# Exploring substitutions in a minibinder for a Mut7-C RNAse domain protein

The target is a Mut7-C RNAse domain-containing protein from Geobacteraceae.

Target sequence: MERKFIADTMLGKLARWLRIIGCDVEYYPDMDDAELVERAAREGRLILTRDTLLIRRRKARGNHFFVEGDHFRDQLRQVLKAFAIDPFERFLTRCLECNEPLLGIEKAAVRERVPPYVFASRETFRTCPSCDRIYWGATHRVGMAEEIARILDVKP

Starting minibinder: GEDEKKLAELVLMIIKSIYEAAAKHPDNKEKWEIFFSYAGRILAVAAEALEKGQPGSPEVIEKLVDLGGMAHLEIEVN

Predicted complex (target, then binder):
């Protein structure tokens, strides 16, 4: 879980799902290939890409993982397998939009910021310090693992 | 009974909430497919709880809320 990634512009949905399972993944929708490769090298990030020209760049050679297919579940499975990532262990610990680790927030502070049935049923909430989005459901339950496996099309 | 009424109200609140999330993107076919899939699953869980005489079961309530949370997440990401 300590490996850091940067995704090319074609892999935005994959980047968001990787963040949801707790991976540190940078994604910039408008970054050109030269800048992406330089940033990856500077920040110690492995490049996730589908771009056959990008992987030929000198600083991308040996510092990339080529992702095949257009469907995010197939793409995600490749990354999980290649890097032995557990999609359950750190689920919902990182903001899907900001790539920031989530912080605990007092339940009283979210009363009007989540659906009422959520507030009535949950005691633990987290927030993104950058965009203030509220997350809940970060629990290790057998049923939760089954749902994660179903969504990602992976085996628990 | 009281438990059956509370279960029905919970189910309606959850389905309405995820409906509203999908409706923010009315032309997004994938988000609607996610909504209908979860709505069907939520109703199935509630129906099974009623058939087993367990409409107030904490485990059933937890599963329903978890399904609602996962629906919101999947709709937002996709």
């Amino acid at each position: 879980m300590e490996r850091k990634f940067i995704a090319d512009t074609m892999l935005g949905k994959l980047a968001r799902w990787l963040r949801i399972i707790g991976c540190d993944v940078e994604y910039y929708p408008d970054m050109d290939d030269a800048e992406l490769v330089e940033r990856a090298a500077r920040e110690g990030r492995l490049i996730l890409t589908r771009d056959t020209l990008l992987i030929r760049r000198r600083k991308a050679r040996g510092n990339h993982f080529f992702v095949e297919g257009d469907h995010f579940r197939d793409q995600l499975r490749q990354v999980l397998k290649a890097f032995a990532i557990d999609p359950f262990e750190r689920f919902l610990t990182r903001c899907l939009e900001c790539n920031e680790p989530l912080l605990g927030i007092e339940k009283a502070a979210v009363r009007e910021r989540v659906p009422p049935y959520v507030f009535a049923s949950r005691e633990t909430f987290r927030t993104c310090p950058s965009c203030d989005r509220i997350y809940w459901g970060a629990t290790h339950r057998v049923g939760m693992a089954e749902e994660i496996a179903r969504i990602l099309d992976v085996k628990p | 009974g009281e438990d059956e009424k509370k279960l029905a109200e919970l189910v309606l609140m959850i389905i309405k909430s995820i409906y509203e999330a999908a409706a923010k993107h009315p032309d997004n076919k994938e988000k609607w497919e996610i909504f209908f899939s979860y709505a069907g699953r939520i109703l199935a869980v509630a129906a099974e709880a009623l058939e087993k005489g367990q409409p107030g079961s904490p485990e059933v309530i937890e599963k329903l809320v978890d399904l609602g949370g996962m629906a919101h997440l999947e709709i937002e990401v996709n």

Every structure and binding outcome described here was predicted by computer, not measured.

## Mutant 1: M13D + E76L

In the starting binder, M13 in helix 1 lay against the target's Y117. E76 in helix 3 formed a salt bridge with target R133 but also sat near the negatively charged E97.

The pair was predicted to bind better and became the current lead. D13 still touched Y117, while L76 nestled against the target's L96 and R133 and made a backbone hydrogen bond to R16. Trading charge repulsion for hydrophobic contact may have helped, though neither substitution was tested alone.

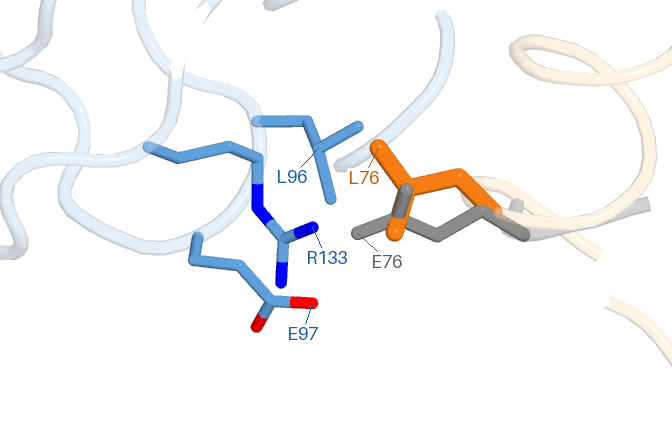
E76L beside target L96, E97 and R133, with the old side chain in gray, the new one in orange and target residues in blue. The close-ups each come from a single predicted structure, whose polar contacts are dashed; the text goes by what most predictions agree on, which may be fewer bonds.

## Mutant 2: Q54E

Binder Q54 sat in a loop and had no lasting contact with the target.

Predicted binding was essentially unchanged, so the current lead stayed. E54 did not engage the target either, and its charge presumably had nothing there to act on.

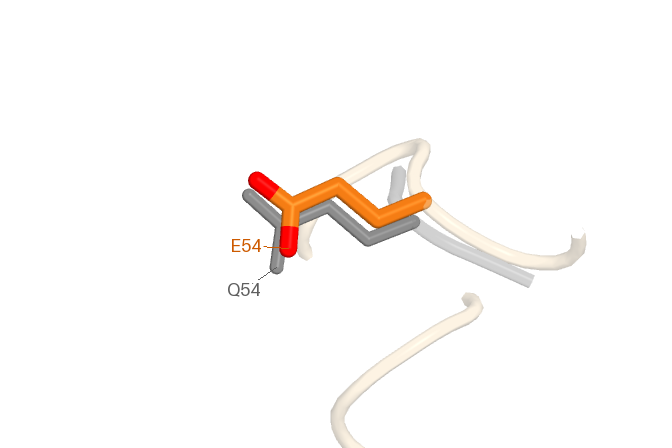
Q54E, with no target residue near enough to draw.

## Mutant 3: G1N

The binder's first residue, G1, also made no consistent contact with the target.

This mutant was predicted to bind about as well as the current lead and was not kept. Asparagine, like glycine, stayed clear of the interface.

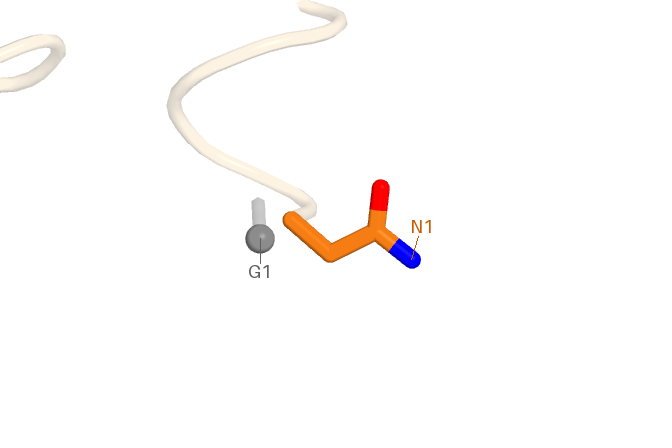
G1N, with no target residue close enough to show.

## Mutant 4: L73F + L76Y

Both substitutions fell in binder helix 3. L73 rested on a hydrophobic patch formed by target I20, F91 and L92, and L76 touched L96, R133 and R16.

Predicted binding was far worse, and the pair was dropped. F73 kept only L92. Y76 retained the leucine's contacts and added a hydrogen bond to target E97, while binder V77 shifted its packing from R16 to L96. The rings may have been too bulky to seat well, but the blame cannot be assigned to either one.

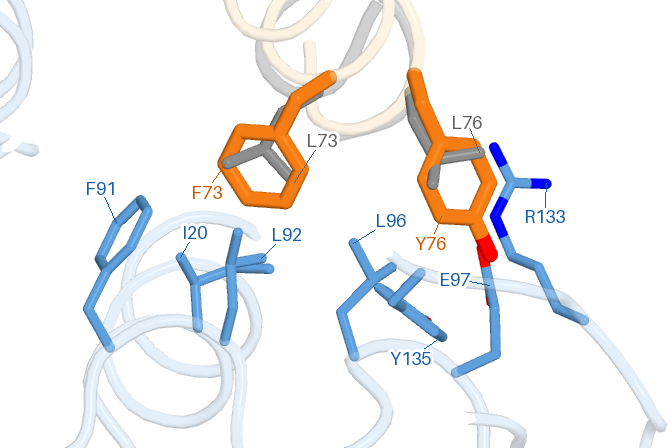
L73F and L76Y among target I20, F91, L92, L96, E97, R133 and Y135.

## Mutant 5: N78F

At the binder's C-terminus, N78 touched target K13 and W17 and hydrogen-bonded to the tryptophan.

The mutant was predicted to bind worse and was set aside. F78 touched K13 but lost W17. Some contacts appeared elsewhere, but binder M70 and L73 let go of target I151 and I20. Phenylalanine's side chain cannot supply asparagine's hydrogen bond, which probably helped anchor this end of the binder.

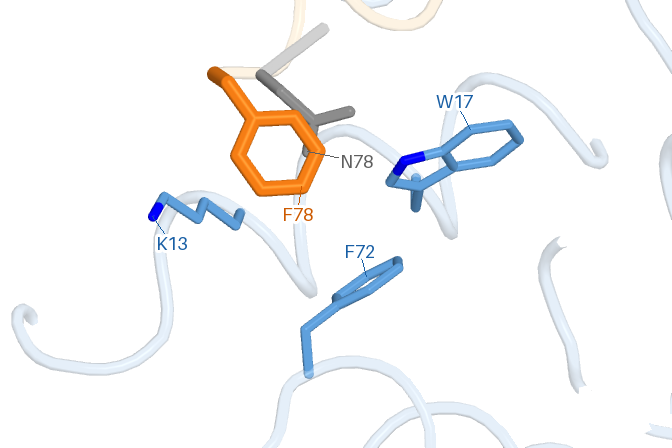
N78F near target K13, W17 and F72.

## Mutant 6: A8L

A8, in binder helix 1, had no regular partner on the target.

The substitution made little difference to predicted binding and was not carried forward. L8 found no partner either, so the extra hydrophobic bulk apparently added nothing to the interface.

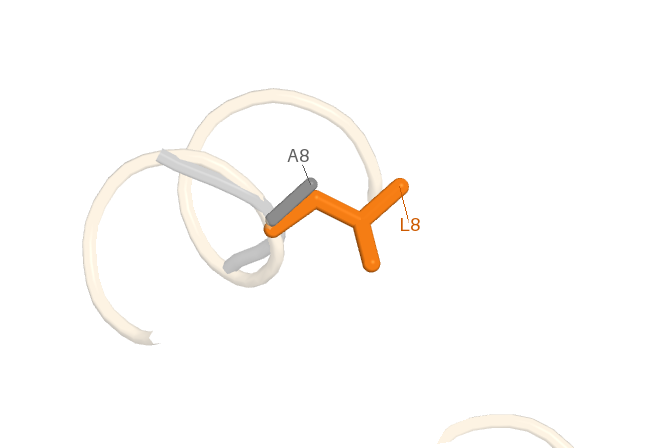
A8L, with no target residue within drawing range.

## Mutant 7: E74I

Binder E74, in helix 3, lay against target W17 and I151 and formed salt bridges with the target's R73 and R150.

Predicted binding stayed about level, leaving the current lead in place. I74 kept the W17 and I151 contacts without the salt bridges, and binder Y38 moved its hydrogen bond from R150 to E147. The bridges may have been worth little, as exposed ones often are, or hydrophobic contact may have compensated.

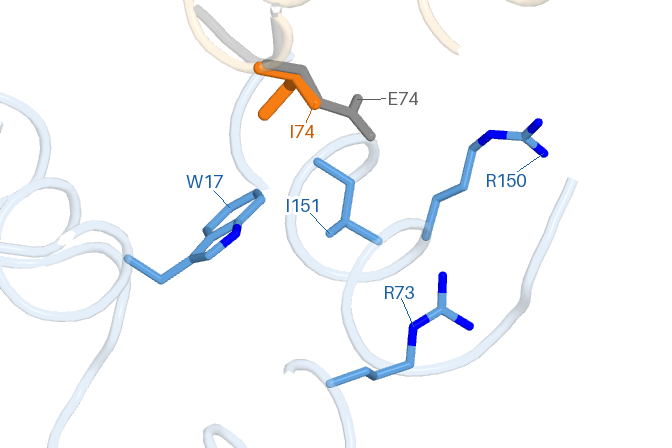
E74I with target W17, R73, R150 and I151.

## Mutant 8: L73R

This substitution put a long, positive side chain where binder L73 touched target I20, F91 and L92.

The mutant was predicted to bind better and took over as the current lead. Binder R73 kept L92, hydrogen-bonded to the backbone of target W136 and formed a salt bridge with E147, which binder R41 gave up. Binder D13 also gained contact with P116 and a hydrogen bond to the Y117 backbone. Arginine likely suited this site because its stem can lie on hydrophobic surface while its tip reaches polar partners.

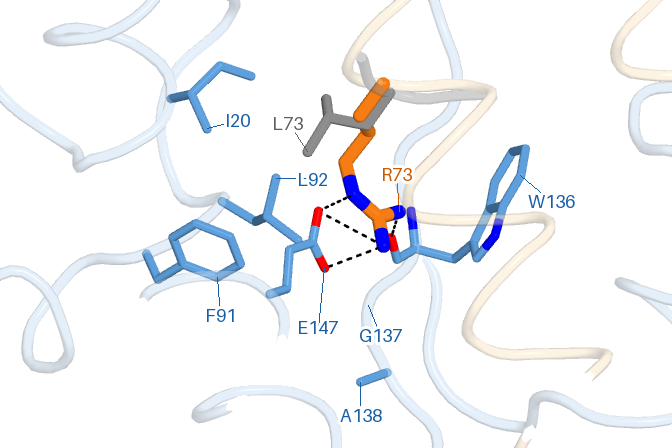
L73R amid target I20, F91, L92, W136, G137, A138 and E147.

## Mutant 9: R41A + L76R

R41, in binder helix 2, now sat close to the similarly charged target R150. Binder L76 still touched L96 and R133 and hydrogen-bonded to R16 through the backbone.

Together the substitutions were predicted to bind far worse, and both were discarded. A41 only grazed R150. R76 kept L96 and hydrogen-bonded to target Y135, but lost the R16 bond and brought positive charge next to R133. Binder D13 also lost its recent gains. The new repulsion is a plausible cause, although R41A may have contributed.

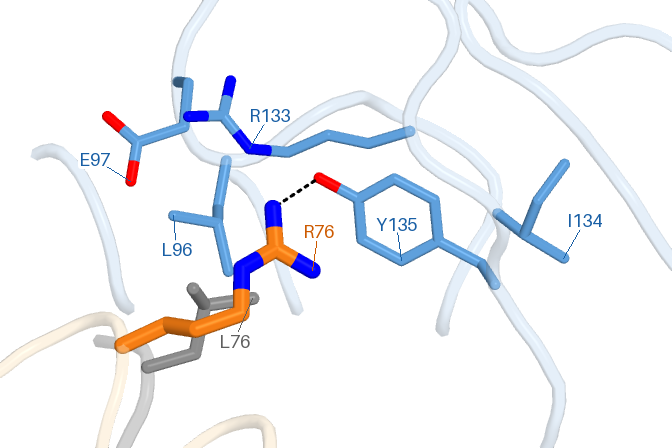
L76R near target L96, E97, R133, I134 and Y135.

## Mutant 10: V77I

Near the end of binder helix 3, V77 fitted against target R16, W17 and I20, with a backbone hydrogen bond to R16.

Isoleucine was predicted to bind worse, so valine stayed. I77 kept that bond and its contacts with W17 and I20, but traded packing against R16 for L96. Next door, binder N78 lost its hydrogen bond to W17, suggesting that one extra carbon was enough to displace the C-terminus.

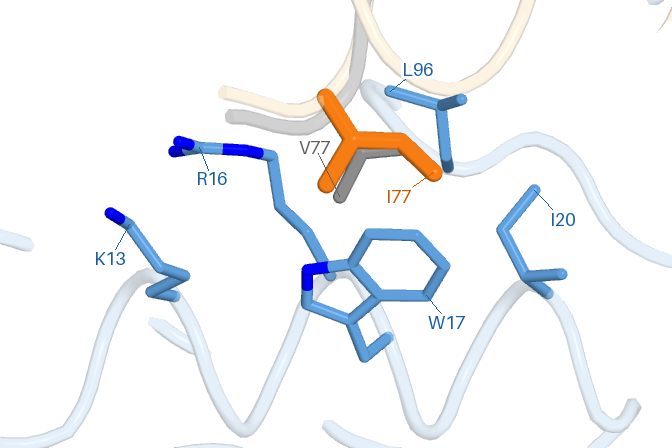
V77I with target K13, R16, W17, I20 and L96.

## Mutant 11: G69I

G69, in binder helix 3, only brushed the target's Y117 and W136.

Predicted binding improved, and this mutant became the current lead. I69 settled against target W136, G137 and A138. Binder V65 gained T139, G68 made a backbone hydrogen bond to Y117 and binder R73 reached W17, although Y38 lost R150. Isoleucine probably filled space that glycine had left empty, and it is also generally more favorable in a helix.

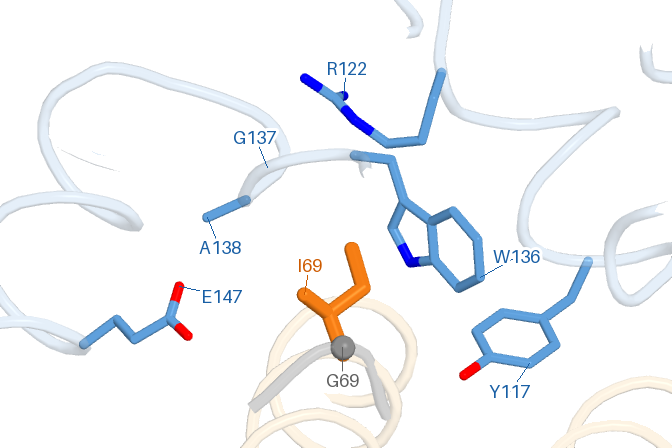
G69I surrounded by target Y117, R122, W136, G137, A138 and E147.

## Mutant 12: D13E

Binder D13 touched target P116 and Y117 and hydrogen-bonded to the Y117 backbone.

With glutamate, the design was predicted to bind worse and was not kept. E13 made the same contacts, but binder L10 lost touch with Y117. The longer side chain may have nudged helix 1 outward, though the contacts offer only a thin explanation.

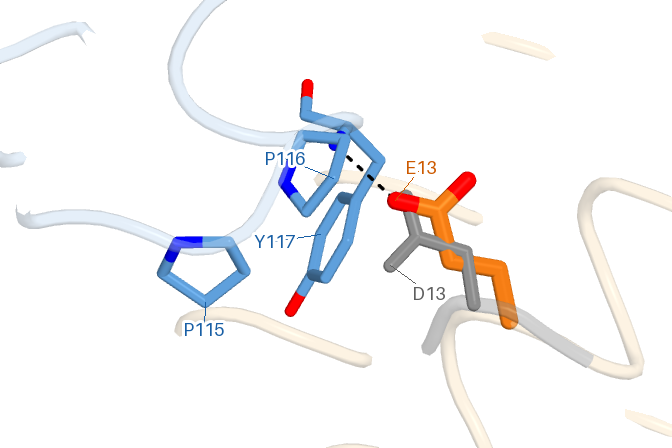
D13E beside target P115, P116 and Y117.

## Mutant 13: I14V + E74D

Each substitution shortened a binder side chain. I14 lay against target Y117, while E74 touched W17 and formed salt bridges with target R73 and R150.

The prediction was for worse binding, so the current lead stood. V14 still met Y117, and D74 kept W17 and R150 but lost target R73. Binder D66 also lost a hydrogen bond to the T139 backbone, and I69 lost G137. Since mutant 7 had tolerated losing both salt bridges, looser packing seems a likelier cause than the missing bridge, but the two substitutions cannot be separated.

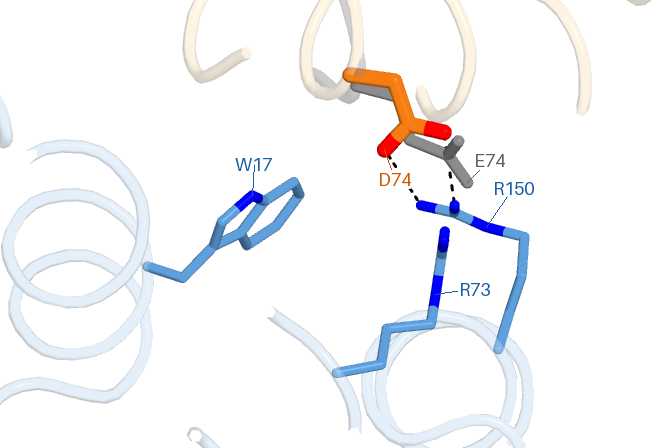
E74D with target W17, R73 and R150.

## Mutant 14: R73N

In the current lead, binder R73 stretched across target W17, I20 and L92, hydrogen-bonded to the W136 backbone and paired with E147.

Asparagine was predicted to bind worse, and arginine was retained. N73 managed only a hydrogen bond to E147. It was probably too short to span the hydrophobic patch, and it had no charge for a salt bridge.

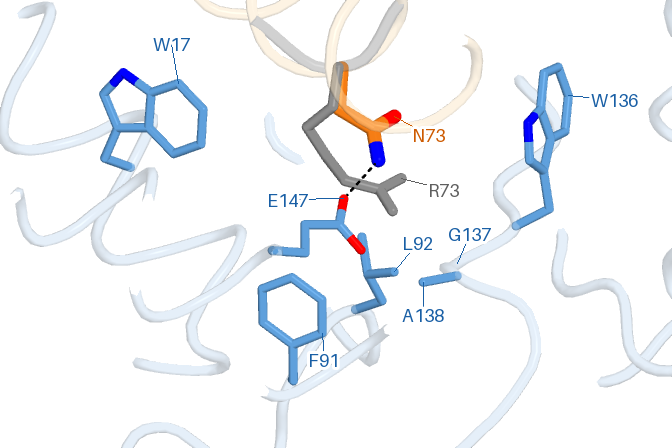
R73N among target W17, F91, L92, W136, G137, A138 and E147.

## Mutant 15: V65I

V65, in binder helix 3, touched the target's Y117, S121 and T139.

Predicted binding hardly moved, and the substitution was not adopted. I65 met the same residues, suggesting that the site had room for an extra carbon but nothing new for it to reach.

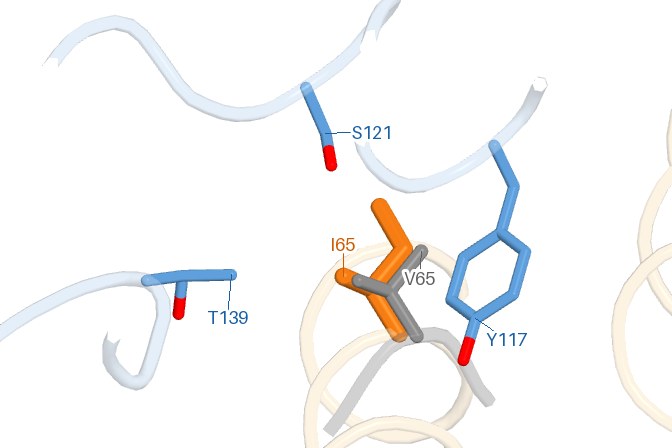
V65I against target Y117, S121 and T139.

## Mutant 16: R73K + N78Q

Binder R73 linked target W17, I20 and L92 with the W136 backbone and E147. Binder N78 touched K13, W17 and F72 and hydrogen-bonded to W17.

This pair was predicted to bind far worse and was dropped. K73 kept L92, the W136 hydrogen bond and the E147 salt bridge, but lost W17 and I20. Q78 hydrogen-bonded to K13 and left W17 and F72. Both positions thus released W17, a likely reason for the decline, though their separate shares are unknown.

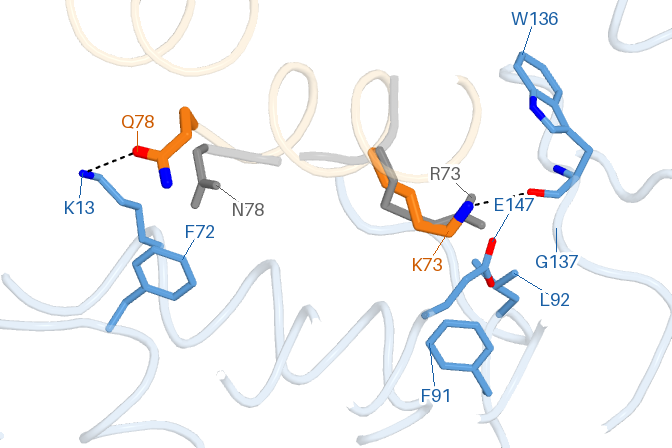
R73K and N78Q with target K13, F72, F91, L92, W136, G137 and E147.

## The final design and what the target wants

The best design was mutant 11, carrying M13D + G69I + L73R + E76L. It was predicted to bind far better than the starting binder, with a confidently modelled interface.

Final sequence: GEDEKKLAELVLDIIKSIYEAAAKHPDNKEKWEIFFSYAGRILAVAAEALEKGQPGSPEVIEKLVDLGIMAHREILVN

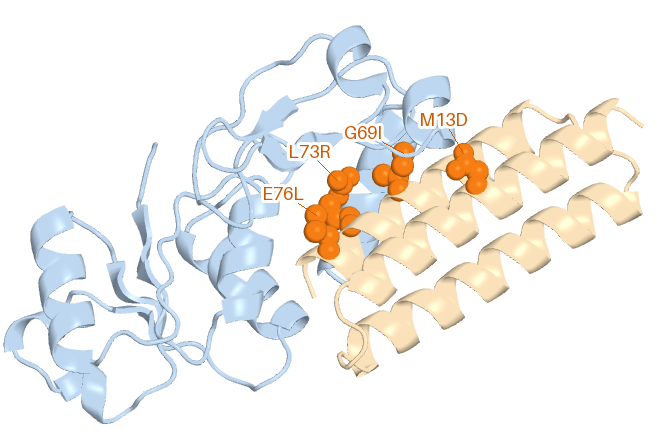
The final complex, with the target in pale blue, the binder in pale orange and side chains that differ from the start as orange spheres.

The predictions favor an interface carried mainly by binder helix 3. Position 69 suits a hydrophobic side chain such as isoleucine against target W136 to A138. Position 73 suits arginine, which covers W17, I20 and L92 while reaching E147 and the W136 backbone. Leucine at 76, beside L96 and R133, belonged to a successful pair. At the tip, the models prefer compact V77 and hydrogen-bonding N78 around target W17.

Target Y117 provides a second anchor, met by binder L10, D13, I14, V65 and G68, with aspartate favored over glutamate at 13. Position 65 accepted valine or isoleucine, and 74 glutamate or isoleucine. Substitutions away from the interface, at 1, 8 and 54, made little predicted difference.

The predictions argue against asparagine at 73, isoleucine at 77 and phenylalanine at 78. Evidence from paired substitutions also cautions against aromatic rings at 73 and 76, positive charge beside target R133, and shortening 14 and 74 together. Even similar side chains deserve care if they loosen the binder's hold on W17 or Y117.